Client: The target is an acyl carrier protein from Actinomycetes: MTTDPVTTTPRTPRLTPEQVLDIVGAELRAELRLEEHALTAGDHLDLLPGADSVRLMRVIAALERRYDIEFDDEEIRTAETVGDLGTLLIAGLGEAGSGR

The starting antibody Fv, with heavy chain (HC) and light chain (LC), is: VH: EVQLQESGPSLVKPSQTLSLTCSVTGDSVSRDNWSWIRKFPGNKLEYMGYIRSNGNTRYHPSLKSRISITRDTSKNQYYLQLNSVTTEDTATYYCARGSSRYWGQGTSVTVSS VL: DIVLTQSPATLSVTPGDSVSLSCRASQSLRAFLHWYQQKSHESPRLLIKYVMIQESGIPSRFSGSGSGTDFTLSINSVETEDFGMYFCQQSASSPVTFGGGTKLEIK

This is the structural model for those sequences.
Amino acid sequence: MTTDPVTTTPRTPRLTPEQVLDIVGAELRAELRLEEHALTAGDHLDLLPGADSVRLMRVIAALERRYDIEFDDEEIRTAETVGDLGTLLIAGLGEAGSGR
Amino acid sequence: EVQLQESGPSLVKPSQTLSLTCSVTGDSVSRDNWSWIRKFPGNKLEYMGYIRSNGNTRYHPSLKSRISITRDTSKNQYYLQLNSVTTEDTATYYCARGSSRYWGQGTSVTVSS
Amino acid sequence: DIVLTQSPATLSVTPGDSVSLSCRASQSLRAFLHWYQQKSHESPRLLIKYVMIQESGIPSRFSGSGSGTDFTLSINSVETEDFGMYFCQQSASSPVTFGGGTKLEIK
Repeated sequence: MTTDPVTTTPRTPRLTPEQVLDIVGAELRAELRLEEHALTAGDHLDLLPGADSVRLMRVIAALERRYDIEFDDEEIRTAETVGDLGTLLIAGLGEAGSGR
Repeated sequence: EVQLQESGPSLVKPSQTLSLTCSVTGDSVSRDNWSWIRKFPGNKLEYMGYIRSNGNTRYHPSLKSRISITRDTSKNQYYLQLNSVTTEDTATYYCARGSSRYWGQGTSVTVSS
Repeated sequence: DIVLTQSPATLSVTPGDSVSLSCRASQSLRAFLHWYQQKSHESPRLLIKYVMIQESGIPSRFSGSGSGTDFTLSINSVETEDFGMYFCQQSASSPVTFGGGTKLEIK
């Protein structure tokens, strides 16, 4: 009996950049208690109301759990904007279409 | 469920190259980061380096001149090559996904003449 | 390199005791500090990521706290299955480094 070397289901359906920004924004609003705050890709994470390093890491960890991915810590450390978190999520999820 | 298994020699002579294989099931080595970590006698752990989803590598600076981490996506494996070993490279070697969530069982390697 | 100093080196306790394990860093880690358990003849297991976030399946008696350079792993009411080695690890600066470990053993 042999097992297929890659037997995992896709972690998520492929998402558009707009959908990714919506997902990241929703997580940020929930964690930072910004329920009615408009977020844009250019918004700096450390300047968001209620932001601190612990709360921002909770957002990261929540995304990692939801999608069963582990972001590269180097890329987490260099992320500065809401858009950068979106890019991080796209990169973590985009492997389903790569094949390499 | 992600599983990792190390394989390779348990004994290597000084100045030779240590080559280890990590076989992965339940995930693709083309996703996430895949790392090598070793535990020396005396319970000291060292993060040796990793290969990223895009194929780029990151290595511990002290090992950079003699380490290579590569992968073969068709076999769903990734590899450690450590050149010019000395007795100070004697350790248990682990492969792991990402920083730490899934680890192999570890393989003991002794460098001795 | 960031040096992580764990104390005590060995902690002898009776099941039911509550304990705290210390990890001190040579420079600020922000939130990039993680805790691992390694039992005899097992691979390390991630307990806590990013200072205080429990991994799935980790008992609630494990918790993490701290900031800057001082971090603590707390075990509320130690169980017999908890004995083994505990390591902290930082990913705040390259290279990634581990602490020297704390051995939790039965008294």

Where do they meet?

Consultant: The site spans a helical face from target S53 to R65, the largely acidic stretch from D68 to R77, and the tail. Numbering is sequential along each chain, and residues without HC or LC are the target's. Every structure and effect here is predicted, with no binding measurements behind it.

Client: The first mutant changes LC Y to K at position 50, S to K at 91 and A to Q at 92. LC Y50 lies against M57, I60 and A61 and hydrogen-bonds to E64. LC S91 bonds to D73, and both it and LC A92 make backbone bonds to R77. Does the binder attach better?

Consultant: No, it is predicted to attach far less well, and no reliable pose emerges. Lysines may suit these closely packed positions poorly, but the substitutions cannot be judged separately.

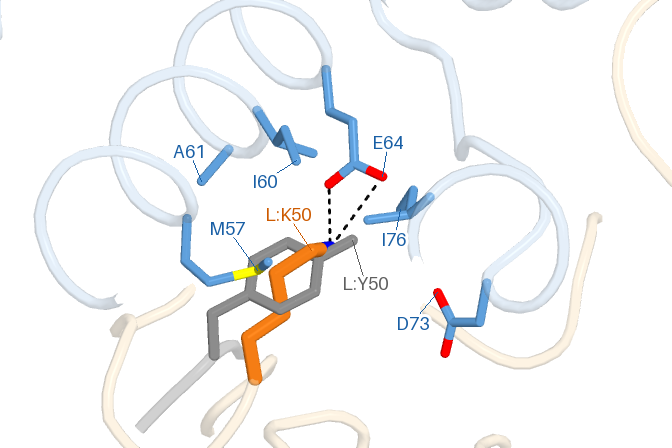
LC Y to K at position 50 near M57, I60, A61 and E64, with the old side chain gray, the new orange and target residues blue. Dashes in these pictures mark polar contacts in a single prediction; the text goes by what most predictions agree on, which may be fewer bonds.

Client: LC M52 rests on V54. Does M to E at position 52 compromise recognition?

Consultant: No, predicted recognition improves, and this becomes the current lead. The glutamate keeps the V54 contact and adds a salt bridge to target R58, the likely source of the gain. The pose also shifts, with LC Y50 bonding to D73 instead of E64.

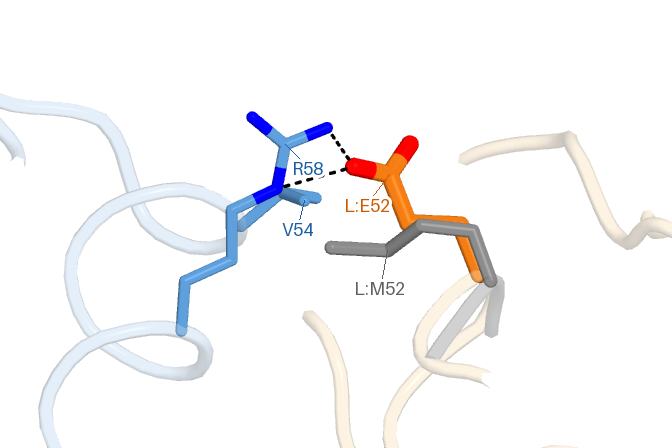
LC M to E at position 52, beside target V54 and R58.

Client: HC R58 forms a salt bridge with E74, and LC K49 with E64. Is HC R to E at position 58, with LC K to L at 49, an upgrade?

Consultant: No, a predicted downgrade. HC E58 faces a like charge in E74, and the leucine only grazes E64. Either lost charge pair could be responsible.

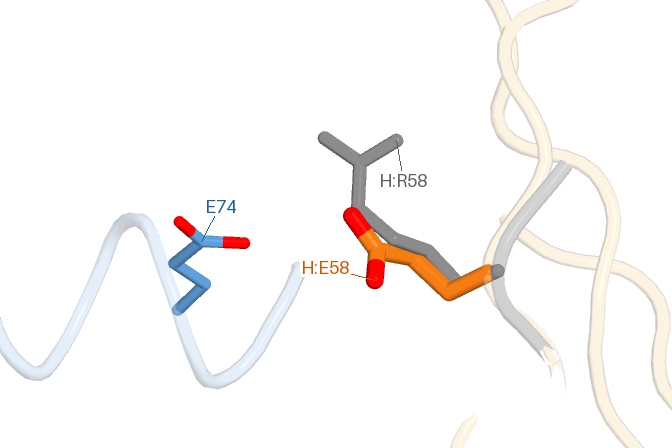
HC R to E at position 58, beside E74.

Client: Next come HC D to E at position 32, N to V at 33 and S to V at 100. HC D32 sits near the like-charged E95, while the other two brush D72 and E70 respectively. Is attachment stronger?

Consultant: No, it is expected to be weaker. Neither valine finds a steady contact, and HC R101 loses a salt bridge to D68. The glutamate keeps a negative charge near D68 and E70, probably a poor match.

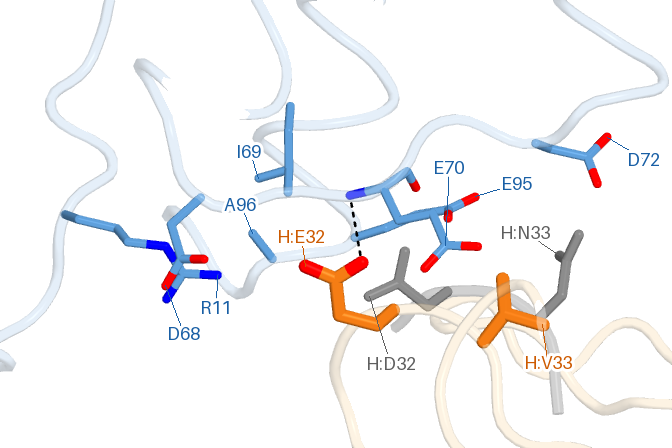
HC D to E at position 32 and N to V at 33, near D68, E70, D72 and E95.

Client: What about HC D to H at position 32, again beside E95, with S to K at 53, where the serine hydrogen-bonds to E95? Does recognition suffer?

Consultant: No, it improves in the prediction, so the current lead now carries both alongside LC E52. The histidine lightly touches E70, and the lysine bonds to the A91 backbone. Removing an acid and adding a base plausibly suits this acidic region, though neither can take sole credit.

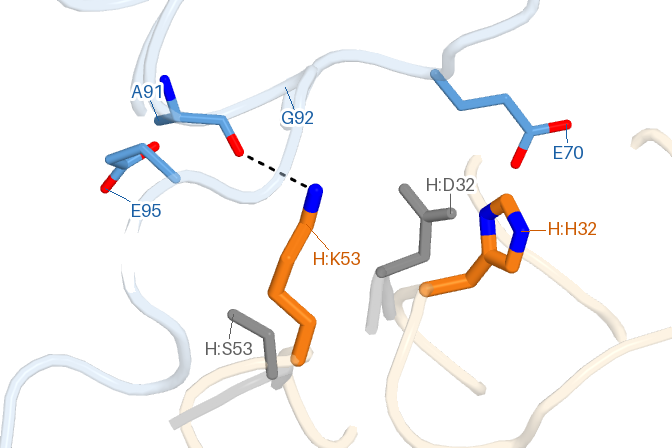
HC S to K at position 53 and D to H at 32, near E70, A91, G92 and E95.

Client: LC S93 only skims R77. Is S to A at position 93 an upgrade?

Consultant: More of a sidegrade, as modelled, so the current lead stays. Alanine skims R77 too, suggesting the hydroxyl contributes little.

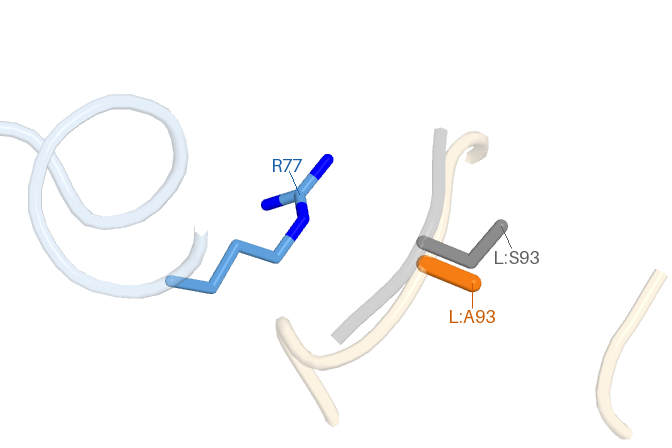
LC S to A at position 93, beside R77.

Client: LC F32 sits against M57, D73, I76 and R77. Does F to Y at position 32 improve attachment?

Consultant: No, predicted attachment is about as before. The ring keeps its contacts except M57, which LC I53 picks up, and the added hydroxyl finds no evident partner.

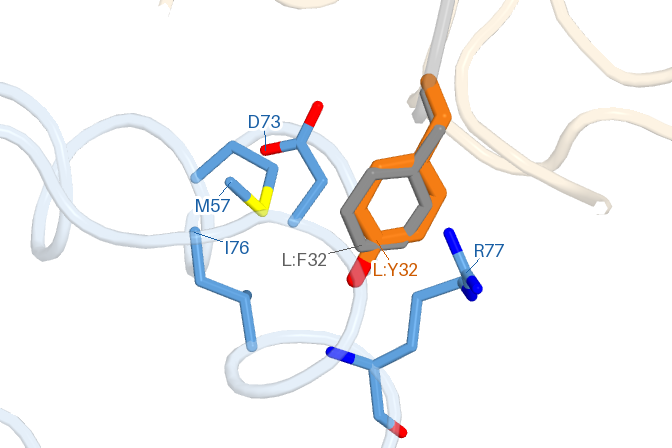
LC F to Y at position 32, among M57, D73, I76 and R77.

Client: Take HC R to L at position 58, the partner of E74, with LC E to M at 55, which has no stable contact. Is recognition compromised?

Consultant: Yes, the prediction says so. Neither new residue engages the target, and HC R52 loses its salt bridges to E74 and E75. The missing arginine is the likelier cause.

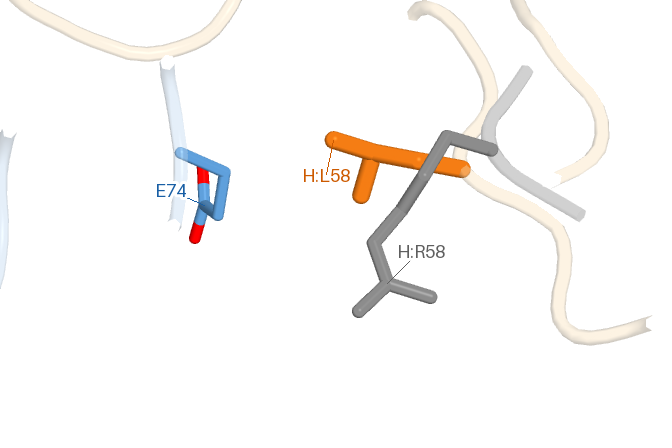
HC R to L at position 58, beside E74.

Client: HC R101 is just in reach of E70, and LC R30 of S53 and R77. Is HC R to Q at position 101, with LC R to F at 30, an upgrade?

Consultant: No, a computed downgrade. The glutamine still grazes E70 and the phenylalanine settles against S53, so contacts hardly explain it. Losing positive charge against an acidic target may matter.

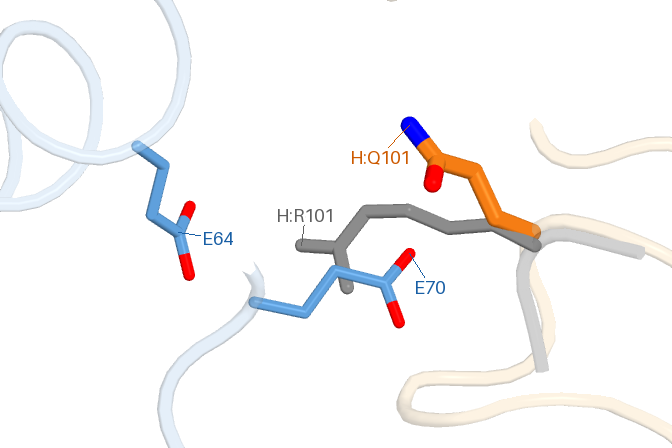
HC R to Q at position 101, near E64 and E70.

Client: With only LC R to K at position 30, at that edge near S53 and R77, does it attach better?

Consultant: No, about the same is predicted. Lysine brushes S53 and preserves the charge, which may be enough here.

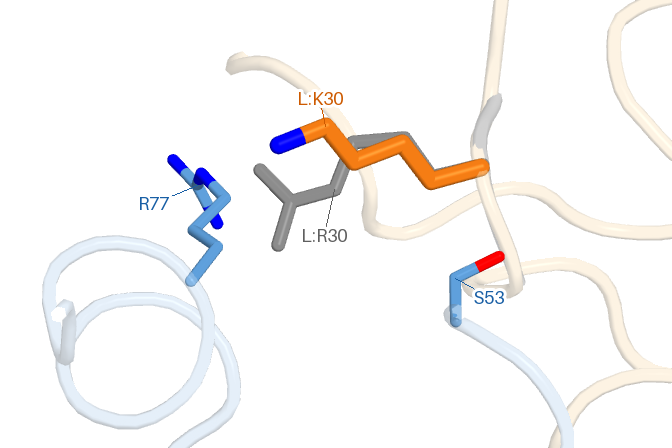
LC R to K at position 30, near S53 and R77.

Client: HC K53 bonds to the A91 backbone, HC R97 pairs with E70, and LC E52 with target R58. Do HC K to I at position 53, HC R to T at 97 and LC E to Q at 52 hurt recognition?

Consultant: Yes, predicted recognition suffers. The isoleucine has no lasting contact, the threonine offers E70 only a hydrogen bond, and the glutamine keeps V54 but loses the salt bridge. Neutral replacements seem unable to match the charged set.

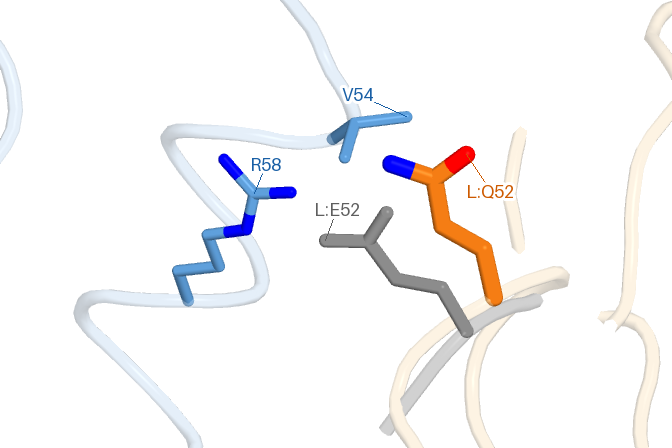
LC E to Q at position 52, beside target V54 and R58.

Client: Back to the arginines grazing E70 and S53: is HC R to N at position 101, with LC R to L at 30, an upgrade?

Consultant: No, it is modelled as a downgrade. The asparagine loses steady contact and the leucine only brushes S53. Other residues gain hydrogen bonds to E70, but HC R97 loses its salt bridge there. Reduced positive charge is again a possible cause.

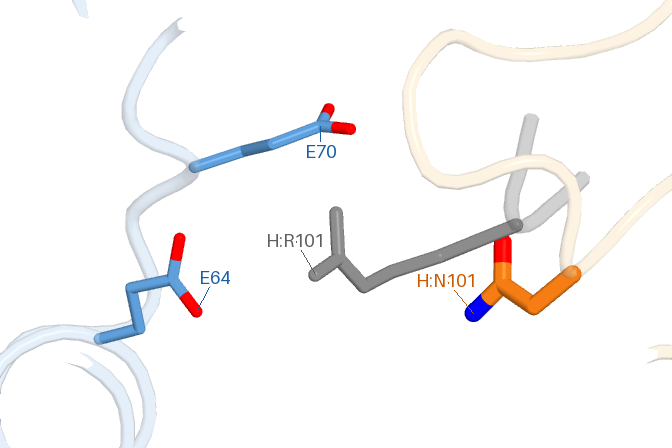
HC R to N at position 101, near E64 and E70.

Client: HC R52 forms salt bridges with D72, E74 and E75, and LC I53 leans on A61. After HC R to E at position 52 and LC I to F at 53, is attachment better?

Consultant: No, it is predicted to be much poorer. The phenylalanine spreads over A61, A62 and R65, but the glutamate confronts D72. Reversing charge in this acidic cluster probably dominates.

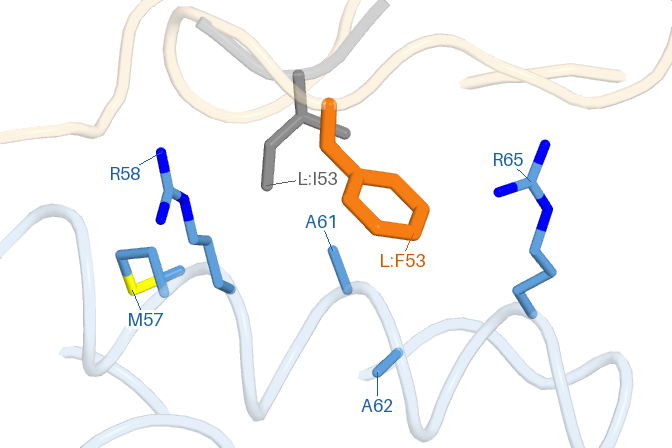
LC I to F at position 53, near A61, A62 and R65.

Client: Now LC R to W at position 30, A to L at 31 and S to A at 91. The arginine grazes S53 and R77, the alanine nestles against S53, V54 and M57, and the serine bonds to D73. Is recognition compromised?

Consultant: Yes, severely, in the prediction. The tryptophan only brushes S53, and the leucine keeps the same neighbors. LC A91 and LC Y50 lack the former hydrogen bonds to D73. Extra bulk may disturb the fit, but no single cause is isolated.

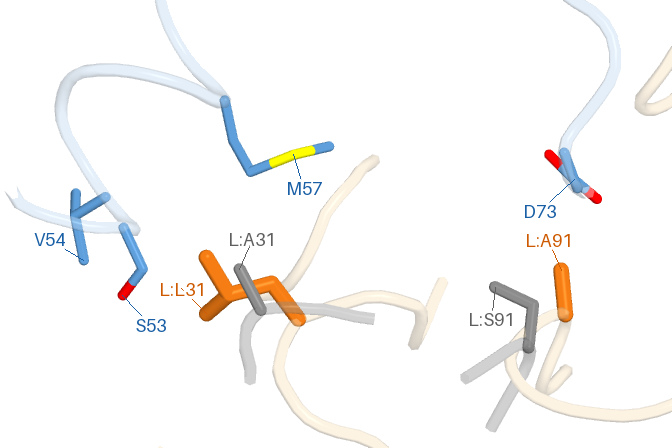
LC A to L at position 31 and S to A at 91, near S53, V54, M57 and D73.

Client: Is HC R to A at position 58 alone, at the E74 salt bridge, an upgrade?

Consultant: No, a predicted downgrade. Alanine makes no steady contact, while HC Y50 loses D72 and HC R52 loses E75. The arginine appears to steady its neighbors as well as pair with E74.

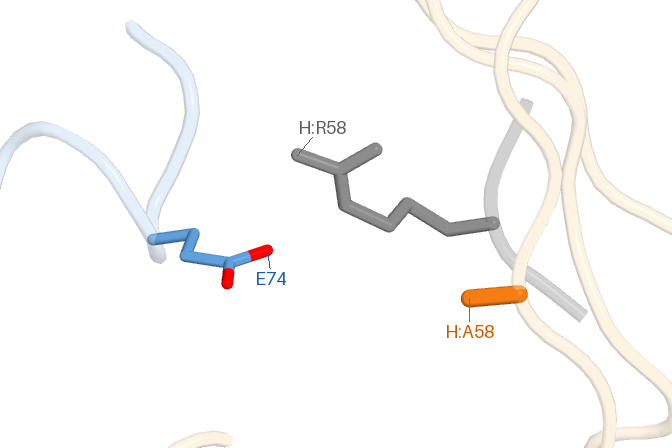
HC R to A at position 58, beside E74.

Client: For the residue leaning on A61, does LC I to G at position 53 strengthen attachment?

Consultant: No, computed attachment is about unchanged, so it is not kept. Glycine just reaches R65, and the pose shifts so that HC R31 pairs with E95, perhaps offsetting the lost packing.

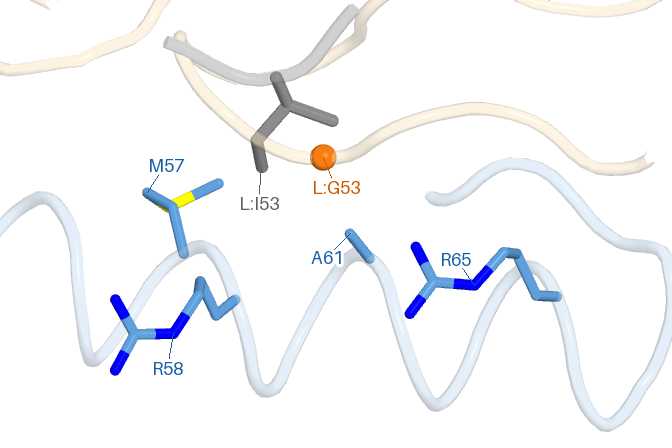
LC I to G at position 53, near A61 and R65.

Client: LC S91 hydrogen-bonds to D73 and, through its backbone, to R77. Does S to D at position 91 impair recognition?

Consultant: Yes, it is predicted to. The backbone bond survives, but the aspartate probably repels D73, and HC Y50 loses its hold on D72.

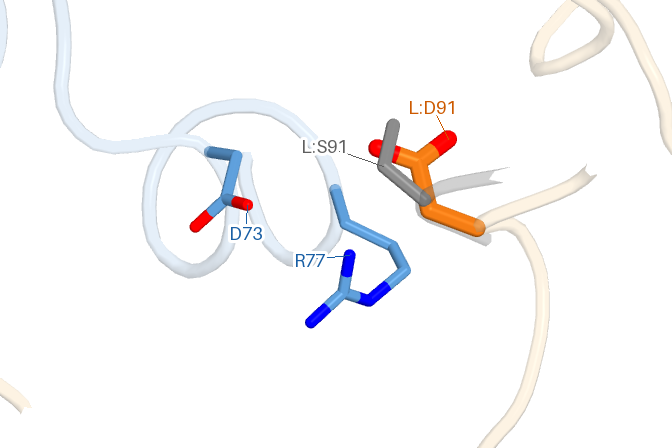
LC S to D at position 91, beside D73 and R77.

Client: Consider LC F to L at position 32, S to V at 91 and S to A at 93. The ring touches M57, D73, I76 and R77, LC S91 bonds to D73, and LC S93 skims R77. Is that an upgrade?

Consultant: Yes, a predicted upgrade, and the new current lead. The leucine contacts M57 and R77, while the valine fits against D73 and keeps the backbone bond to R77. HC S99 now bonds to D73, and LC Y50 regains I60. LC A93 still skims R77 and was neutral alone, so repacking at 32 and 91 is the likely explanation.

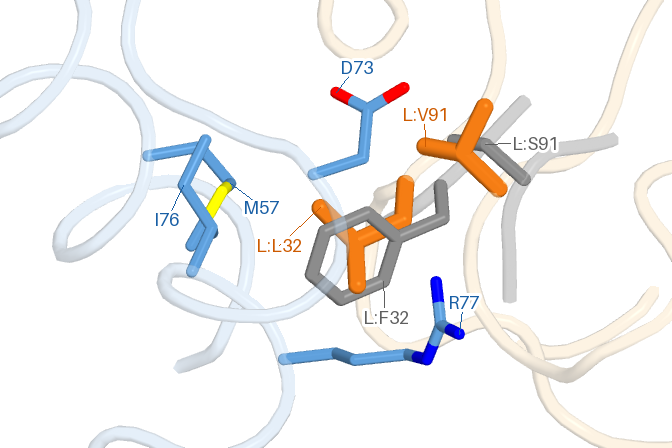
LC F to L at position 32 and S to V at 91, among M57, D73, I76 and R77.

Client: Which design is best overall?

Consultant: That last mutant, predicted to be far better than the start, with a confidently modelled interface. It carries HC H32 and K53, and LC L32, E52, V91 and A93: VH: EVQLQESGPSLVKPSQTLSLTCSVTGDSVSRHNWSWIRKFPGNKLEYMGYIRKNGNTRYHPSLKSRISITRDTSKNQYYLQLNSVTTEDTATYYCARGSSRYWGQGTSVTVSS VL: DIVLTQSPATLSVTPGDSVSLSCRASQSLRALLHWYQQKSHESPRLLIKYVEIQESGIPSRFSGSGSGTDFTLSINSVETEDFGMYFCQQVAASPVTFGGGTKLEIK

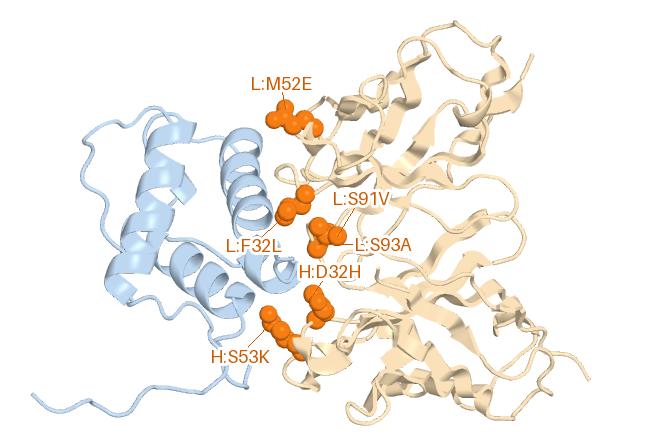
The final complex, with the target pale blue, the binder pale orange and side chains that differ from the start as orange spheres.

Client: What does this target want from a binder?

Consultant: The predictions favor positive charge along the acidic stretch: HC R52 and R58 at D72 and E74, HC R97 at E70 and LC K49 at E64. HC Y50, N33 and S99 add hydrogen bonds to D72 and D73, and HC K53 reaches the backbone of A91 and G92. Target R58 is the exception, favoring an acid at LC 52.

On the helical face, they favor close packing from a small LC A31, aromatic LC Y50 and aliphatic LC L32, with an uncharged LC V91 against D73. LC 53 and 93 look more tolerant.

They argue against acids at HC 52, HC 58 or LC 91 and against giving up HC R58. Less certainly, since these came in combinations, they disfavor added bulk at LC 30 and 31, lysines at LC 50 and 91, and removing the peripheral positive charges at HC 101 and LC 30.